Side-chain changes in an antibody Fv against a molybdopterin synthase subunit

The target was the molybdopterin synthase sulfur carrier subunit from Paracoccaceae.

Target sequence: MVEINLWSGLRRLAGDQVVIPVTGSTVRAILDALVAAHPALAPVIKAGVSVSVNGEIVTDLNAPVAETDEVYLIQRIKGG

Starting Fv, numbered sequentially along the heavy (H:) and light (L:) chains: VH: EVQLVESGGGLVQPGGSLRLSCAASGFTFSGVDNSWVRQAPGKGLEWVATISEDGKSTYYLDSVKGRFTISRDSSKNTLYLQMNSLRAEDTAVYYCAPELYNAIMYWGQGTLVTVSS VL: DIQMTQSPSSLSASVGDRVTITCKASQNIRRSVAWYQQKPGKAPKTLIYLATLLQTGVPSRFSGSGSGTDFTLTISSLQPEDFATYFCLQNYSDPFTFGQGTKVEIK

Co-folded model of the target and the binder:
């Protein structure tokens, strides 16, 4: 499974878990699996998040993700 | 552009009180954890207090617990730190520290609190 | 609480030198490390977040590495404006905690 690391605000919506294991082989697939496992995260994910894979920001939702990859959700700044 | 403006610091005698404010623009305090971090003159940074993204949980450094209260006013997009029973060791520059991008990404100028007789 | 042990506490270097600063966490904190620069009388400035990601506007001579317990900030070619104090931060769990700082001084 791919381990998705959450920032502190998301952890409280996911039972205080720091890391959520999900099944998926693309950025899109693991985000969809995350929302399916924790529906409370849906509004934040729909509003848009940035994703880091192995220390690099990934913008392509079809980018491949391996089970050994380090995946972090990064909060986007709201407003301007 | 994110901007943070701390205010409310000043000179106060031991046992006195101050209320610090942090006004934010470019993001909303609701939906992120918000903290106060302080730095005594010539010293390192020290976490003081956190209020959770929904405002329901608060956490404090042991030495300030019972004396300081962190709070937030969502309608004004402002973070507060009420400081009571101030002691000389509370002398520091106080920074508002929202957690964005899994870190403290933005810092204001800070507001100086001096506790001295 | 998670302890962040930073080393060295100070160093002297010349313009053009490669500088490395390390932080060691008392437990596995994955990549939940940030690095800050602070000059006297100024607020901290964010350099690196999530161990390796460069904040917007930070020169590429700054880089971060590490995961788990051992983390490094590297300045590949020290510039005059880089003489400052550097801190690491863990935000893996509350309370988040800082390293004690590393002062980088001109030789």
């Amino acid at each position: 499974m791919v381990e998705i690391n959450l920032w502190s605000g998301l952890r409280r919506l996911a039972g205080d878990q720091v890391v959520i294991p999900v099944t998926g082989s693309t950025v899109r697939a693991i985000l969809d699996a995350l929302v399916a496992a924790h529906p409370a995260l849906a509004p934040v994910i729909k509003a848009g998040v940035s994703v880091s894979v192995n220390g690099e920001i990934v913008t392509d939702l079809n980018a491949p993700v391996a089970e050994t990859d380090e995946v972090y959700l990064i909060q986007r700044i709201k407003g301007g | 552009e994110v901007q943070l403006v701390e205010s409310g610091g000043g000179l106060v005698q031991p046992g006195g009180s101050l209320r610090l404010s942090c006004a934010a623009s470019g993001f909303t305090f609701s939906g992120v954890d918000n903290s106060w971090v302080r730095q005594a003159p010539g010293k390192g940074l020290e976490w003081v207090a956190t209020i959770s993204e929904d405002g329901k949980s608060t956490y404090y450094l042991d030495s300030v617990k019972g004396r300081f209260t962190i709070s937030r006013d969502s309608s004004k997009n402002t973070l507060y730190l009420q400081m009571n029973s101030l002691r000389a060791e509370d002398t520091a520059v106080y920074y508002c520290a929202p957690e964005l991008y899994n870190a403290i990404m933005y810092w204001g100028q800070g507001t100086l609190v001096t506790v001295s007789s | 609480d998670i302890q962040m042990t930073q080393s060295p506490s100070s160093l002297s270097a010349s313009v053009g030198d490669r500088v490395t600063i390390t932080c060691k966490a008392s437990q596995n904190i994955r990549r939940s490390v940030a690095w800050y620069q602070q000059k006297p009388g100024k607020a901290p400035k964010t350099l690196i977040y999530l161990a390796t990601l460069l904040q917007t506007g930070v020169p590429s001579r700054f880089s971060g590495s590490g995961s788990g317990t051992d983390f490094t900030l590297t300045i590949s070619s020290l510039q005059p404006e880089d003489f400052a104090t550097y801190f690491c931060l863990q935000n893996y769990s509350d309370p988040f905690t800082f390293g004690q700082g590393t002062k980088v001084e001109i030789k």

All structures and binding outcomes here were predicted by computation, and none was measured.

The first variant made the change L:Ser32Tyr in CDR-L1, where the serine only grazed target Tyr72. Predicted engagement with the target intensified greatly, and this became the baseline. The tyrosine packed against Tyr72 and hydrogen bonded to the Leu6 backbone. Its ring probably filled space that serine left empty, outweighing some lost heavy-chain packing.

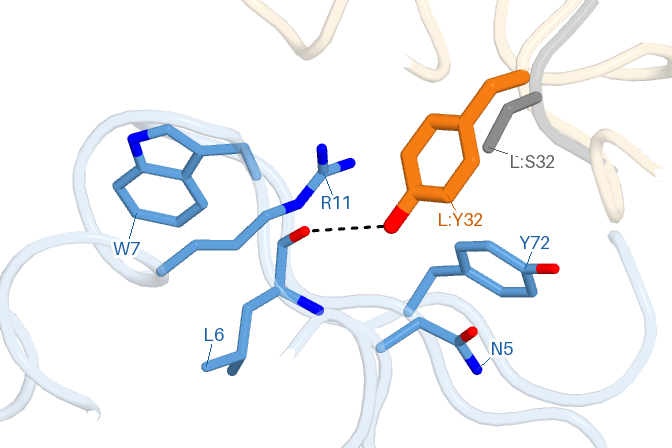
L:Ser32Tyr near target Leu6 and Tyr72, with the old side chain gray, the new one orange and target residues blue. In every panel, a dashed line is a polar contact in that particular model; the text goes by what most predictions agree on, which may be fewer bonds.

The next variant combined H:Val32Phe, L:Arg31Lys and L:Leu50Ile. The valine had brushed target Gln75, the arginine had bound Glu70 and Tyr72, and the leucine had rested on Tyr72 and Ile74. In silico, affinity fell, and the baseline stood. The phenylalanine packed on Gln75 and Ile77, and the other two kept their partners, although L:Thr52 lost its hydrogen bond to the Gly55 backbone. These contacts did not clearly explain the decline.

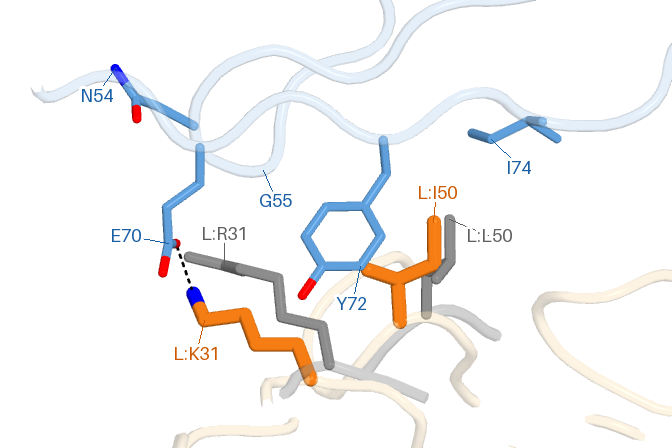
L:Arg31Lys and L:Leu50Ile beside target Glu70, Tyr72 and Ile74.

H:Gly31Thr, H:Val32Tyr and H:Met105Gly followed. The glycine's backbone had bonded to target Gln75, which the valine skimmed, while the methionine had no steady contact. The prediction was stronger binding, and all three entered the baseline. H:Thr31 kept the backbone bond and H:Gly105 made no stable contact. H:Tyr32 packed on Gln75 and Ile77 and bonded to the Lys78 backbone, while H:Gly26 gained a backbone bond to Gly80. A firmer hold on the target's C-terminal tail was the likely benefit, though no change was isolated.

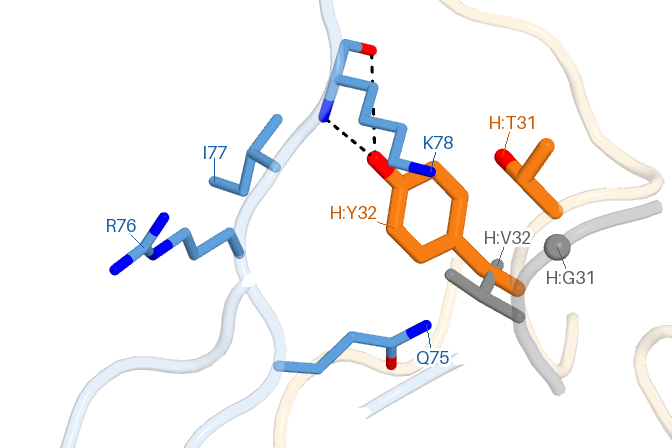
H:Val32Tyr and H:Gly31Thr along target Gln75 to Lys78.

Another variant carried H:Gly26Thr, H:Ser52Thr and H:Tyr101Phe. The glycine had bonded to target Gly80, the serine had lightly touched Arg12, and the tyrosine had grazed Trp7 and Ile74. Modelled engagement faded, and the changes were dropped. H:Thr52 packed on Arg12, but H:Thr26 lost the Gly80 bond and H:Phe101 had no steady partner. Those losses may have outweighed the added packing.

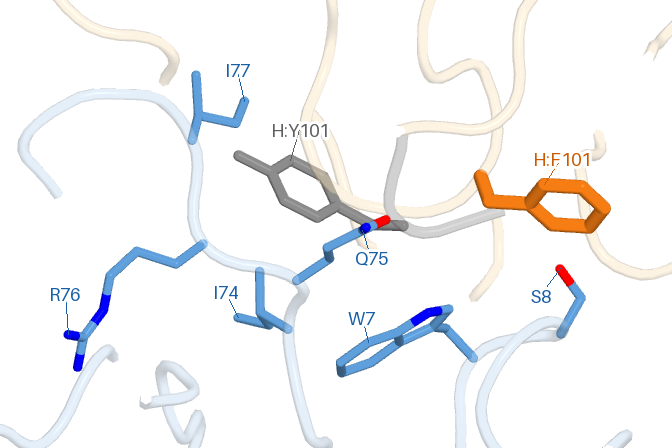
H:Tyr101Phe near target Trp7 and Ile74.

H:Gly26Arg, H:Phe27Leu and L:Leu50Glu altered the glycine bonded to target Gly80, a phenylalanine skimming Lys78, and the leucine on Tyr72 and Ile74. Computed affinity dropped sharply, and the baseline was retained. No reliable bound arrangement emerged. Burying a carboxylate against that hydrophobic pair was a plausible cost, but the heavy-chain changes could also have contributed.

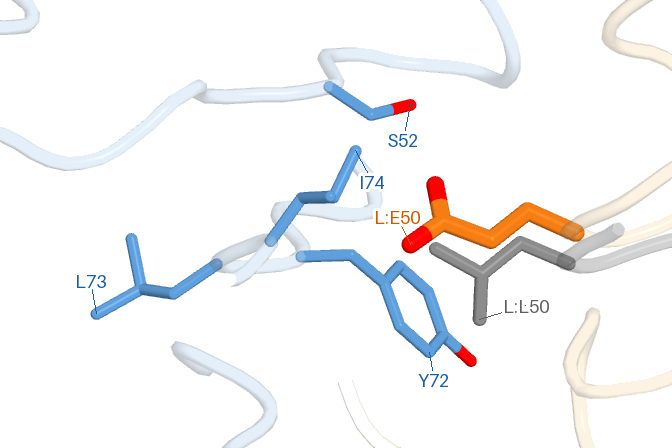
L:Leu50Glu near target Tyr72 and Ile74, laid onto the earlier design's pose.

Next came H:Ser57Arg, L:Tyr49Trp and L:Thr52Ser. The serine had brushed target Arg12, the framework tyrosine had packed on Ile74, and the threonine had bonded to the Gly55 backbone. Binding was expected to weaken, so none was kept. Both light-chain contacts persisted. H:Arg57 formed a salt bridge with Asp16 but lay against Arg12, and the H:Gly26 bond to Gly80 disappeared. Repulsion between the arginines may have offset the new bridge.

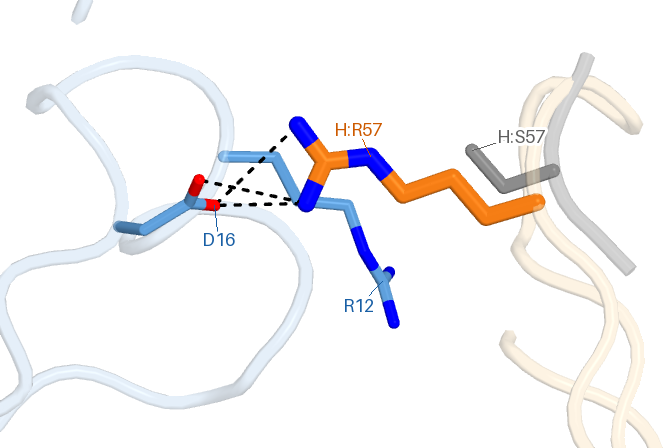
H:Ser57Arg with target Arg12 and Asp16.

H:Tyr101Asp and L:Leu53Tyr were paired with L:Arg31Lys. The tyrosine had lain loosely by target Trp7 and Ile74, the leucine on Glu56 and Ile57, and the arginine on Glu70 and Tyr72. Predicted engagement faded markedly, leaving the baseline in place. L:Lys31 kept its partners, and L:Tyr53 bonded to Ser52 and Gly55 while packing on Ile57 and Ile74. However, H:Asp101 only skimmed the tail, and hydrogen bonds from H:Thr31, H:Asp33 and L:Thr52 vanished. A poorly paired charge or the bulkier ring may have unsettled the interface.

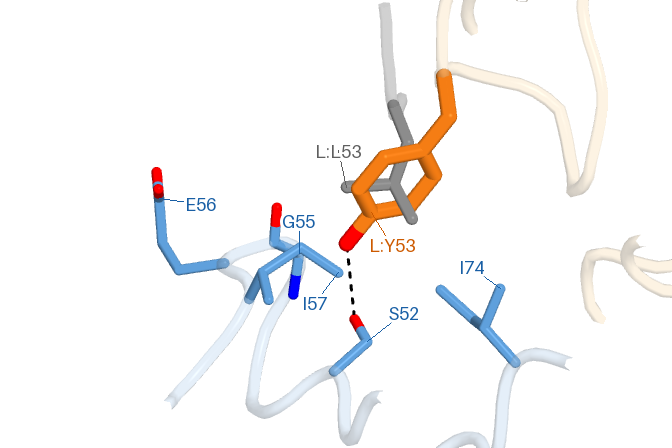
L:Leu53Tyr among target Ser52, Gly55, Ile57 and Ile74.

L:Leu50Phe alone replaced the CDR-L2 leucine spanning target Tyr72 and Ile74. In silico, it lowered affinity steeply and was discarded. The ring kept Tyr72 but lost Ile74, and L:Arg30 lost a hydrogen bond to Asn5. Since both side chains were hydrophobic, size or shape was the probable problem.

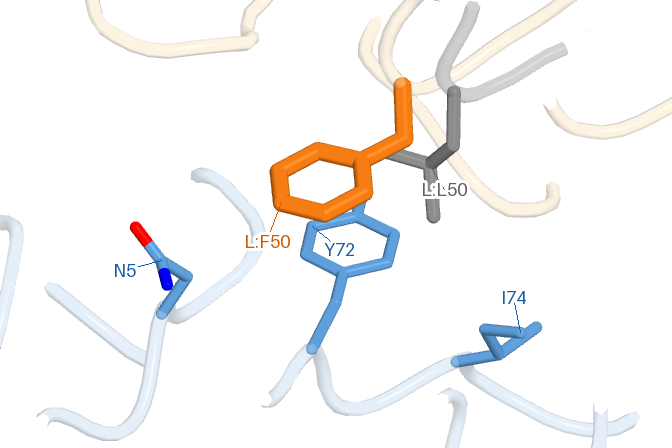
L:Leu50Phe with target Asn5, Tyr72 and Ile74.

A further variant joined H:Leu100Ala and L:Tyr92Phe with L:Arg31Lys. The leucine had no steady partner, the tyrosine's backbone had bonded to target Arg11, and the arginine had held Glu70 and Tyr72. Stronger binding was predicted, and the set became the baseline. H:Ala100 and H:Phe27 now packed on Ile77, and H:Tyr101 gained a backbone bond to Gln75, although the Gly80 bond and two others were lost. L:Phe92 kept Arg11 and packed on Val18, while L:Lys31 preserved the salt bridge. The smaller alanine may have let the tail settle closer to CDR-H3.

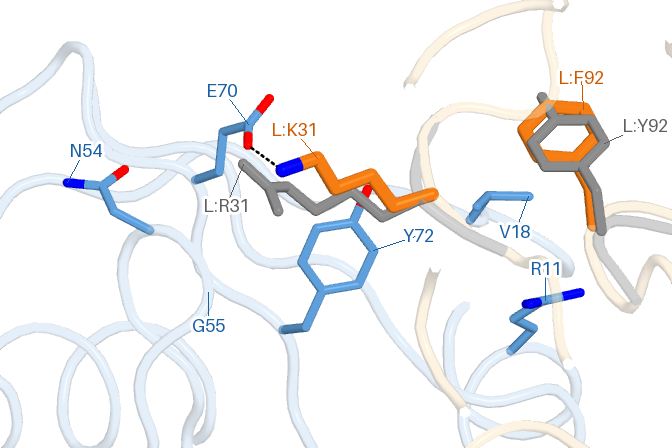
L:Arg31Lys and L:Tyr92Phe near target Arg11, Val18, Glu70 and Tyr72.

H:Tyr32Phe, L:Leu53Thr and L:Asp94Glu came next. The tyrosine had packed along target Gln75 to Ile77 and bonded to the Arg76 and Lys78 backbones. The leucine had only light contacts around Ile57, and the aspartate had no steady ones. Modelled engagement declined, and the baseline held. L:Thr53 packed on Ile57 and L:Glu94 bonded to Ser8, but H:Phe32 lost both hydrogen bonds. As with the earlier phenylalanine here, the missing hydroxyl was a likely disadvantage.

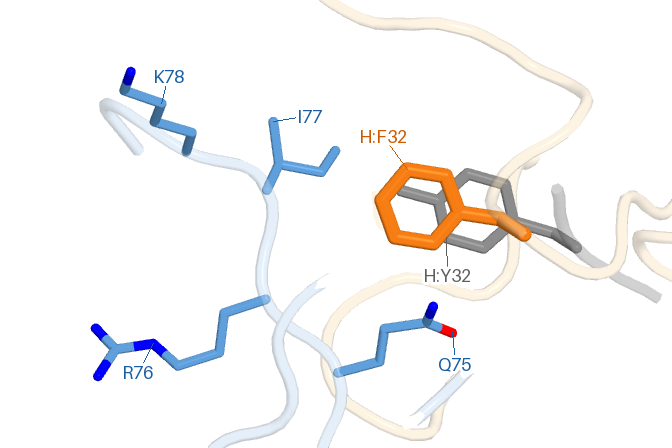
H:Tyr32Phe beside target Gln75 to Lys78.

H:Tyr32Glu, L:Lys31Glu and L:Thr52Leu replaced the tail-binding tyrosine, the lysine paired with target Glu70, and a threonine grazing Gly55. Computed affinity fell severely, and none was adopted. The model gave no trustworthy placement. Facing Glu70 with another acid and removing the ring from the tail were both plausible causes.

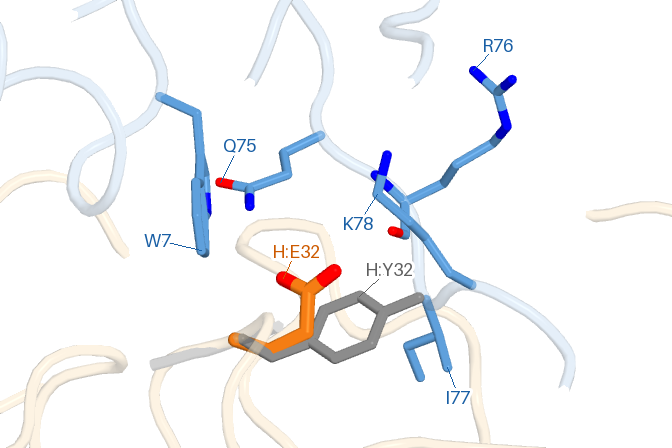
H:Tyr32Glu near target Gln75 to Lys78.

H:Asp33Asn, H:Tyr101Leu and L:Tyr32Asp were then combined. The aspartate had formed a salt bridge with target Arg12, H:Tyr101 had engaged Gln75 to Ile77, and L:Tyr32 had covered Asn5, Leu6, Val18 and Tyr72. Binding was expected to be much weaker, and the baseline remained. H:Asn33 lost the bridge, H:Leu101 kept only the Gln75 backbone bond, and L:Asp32 traded its packing for a salt bridge with Arg11. That pairing and new H:Asn102 contacts apparently could not cover the losses.

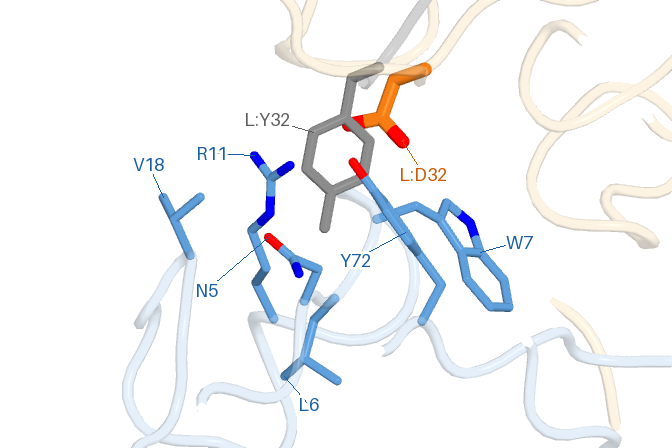
L:Tyr32Asp among target Asn5, Leu6, Arg11, Val18 and Tyr72.

H:Tyr32Leu, H:Asp33Leu and L:Tyr49His changed the tyrosine on the target's tail, the aspartate paired with Arg12, and a tyrosine contacting Ile74 and Arg76. Predicted engagement faded substantially, so the variant was set aside. H:Leu32 still packed on Gln75 and Ile77 without hydrogen bonding, H:Leu33 had no steady contact, and L:His49 merely brushed Ile74. Removing several polar anchors together probably loosened the complex.

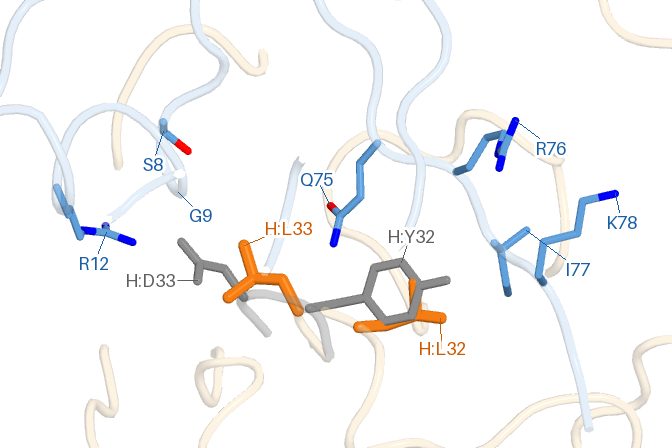
H:Tyr32Leu and H:Asp33Leu near target Arg12 and Gln75 to Lys78.

H:Tyr106Arg, L:Tyr32Phe and L:Thr52Arg replaced residues that packed on target Ile77, covered the Leu6 and Tyr72 patch, and grazed Gly55, respectively. In silico, affinity rose, and all three joined the baseline. H:Arg106 still packed on Ile77, and L:Phe32 kept its packing without the Leu6 hydrogen bond, suggesting that the ring mattered more than the hydroxyl. L:Arg52 bonded to the Gly55 backbone and formed a salt bridge with Glu56, a plausible but unisolated source of the gain.

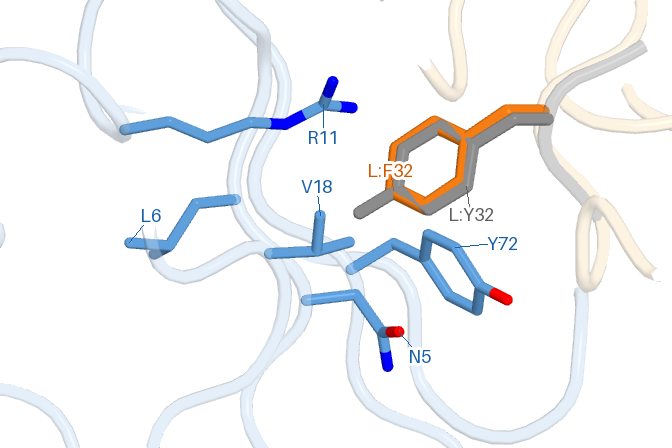
L:Tyr32Phe against target Asn5, Leu6, Val18 and Tyr72.

H:Glu53Gln neutralized a CDR-H2 residue that only skimmed target Leu13. Binding was predicted to stay about the same, and the glutamate was retained. The glutamine made no steady contact, suggesting that this position contributed little in that baseline.

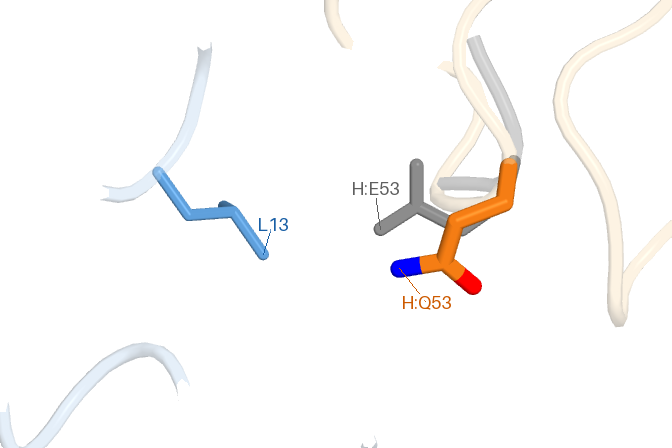
H:Glu53Gln near target Leu13.

H:Asn102Leu, L:Phe32Gln and L:Leu50Tyr were also tested together. The asparagine had packed on target Trp7 and bonded to the Leu73 backbone, while the phenylalanine and leucine had both packed on Tyr72. Modelled engagement fell steeply, and the baseline stood. No dependable complex was obtained. Likely liabilities were the removal of a hydrogen-bonding amide and the L:Phe32 ring, together with another aromatic replacing L:Leu50.

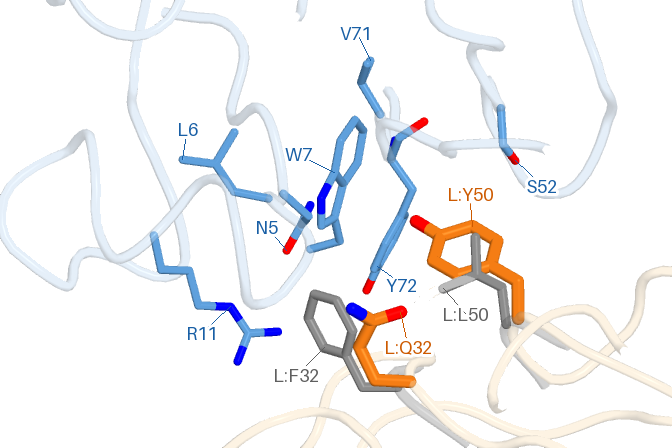
L:Phe32Gln and L:Leu50Tyr near target Leu6 and Tyr72, laid onto the earlier design's pose.

The best design carried H:Gly31Thr, H:Val32Tyr, H:Leu100Ala, H:Met105Gly, H:Tyr106Arg, L:Arg31Lys, L:Ser32Phe, L:Thr52Arg and L:Tyr92Phe. It was predicted to bind far better than the starting Fv, with a confidently modelled interface.

Final sequence: VH: EVQLVESGGGLVQPGGSLRLSCAASGFTFSTYDNSWVRQAPGKGLEWVATISEDGKSTYYLDSVKGRFTISRDSSKNTLYLQMNSLRAEDTAVYYCAPEAYNAIGRWGQGTLVTVSS VL: DIQMTQSPSSLSASVGDRVTITCKASQNIRKFVAWYQQKPGKAPKTLIYLARLLQTGVPSRFSGSGSGTDFTLTISSLQPEDFATYFCLQNFSDPFTFGQGTKVEIK

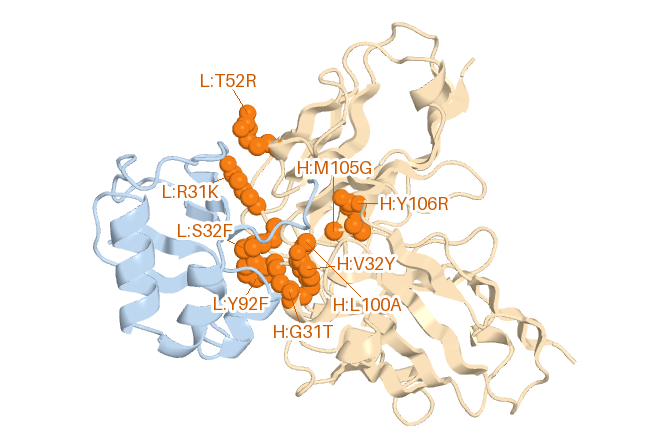
The whole final complex, with the target pale blue, the binder pale orange and side chains that differ from the start as orange spheres.

Overall, the predictions favored an aromatic ring at L:32 over target Asn5, Leu6, Val18 and Tyr72, and leucine at L:50 across Tyr72 and Ile74. These had the clearest support, from single changes. Combined changes pointed to H:Tyr32 and H:Tyr101 for packing and hydrogen bonding along the tail, with a small H:Ala100 beside Ile77 and H:Asn102 against Trp7 and Leu73. The favored charges were complementary: L:Arg30 with Glu3, lysine or arginine at L:31 with Glu70, L:Arg52 with Glu56, and H:Asp33 with Arg12. The predictions argued against aromatics at L:50, acids at L:31, L:32 or L:50, a positive charge beside Arg12, and loss of the H:Tyr32 hydroxyl or the H:Asp33 charge, although most of these were tested only alongside other changes.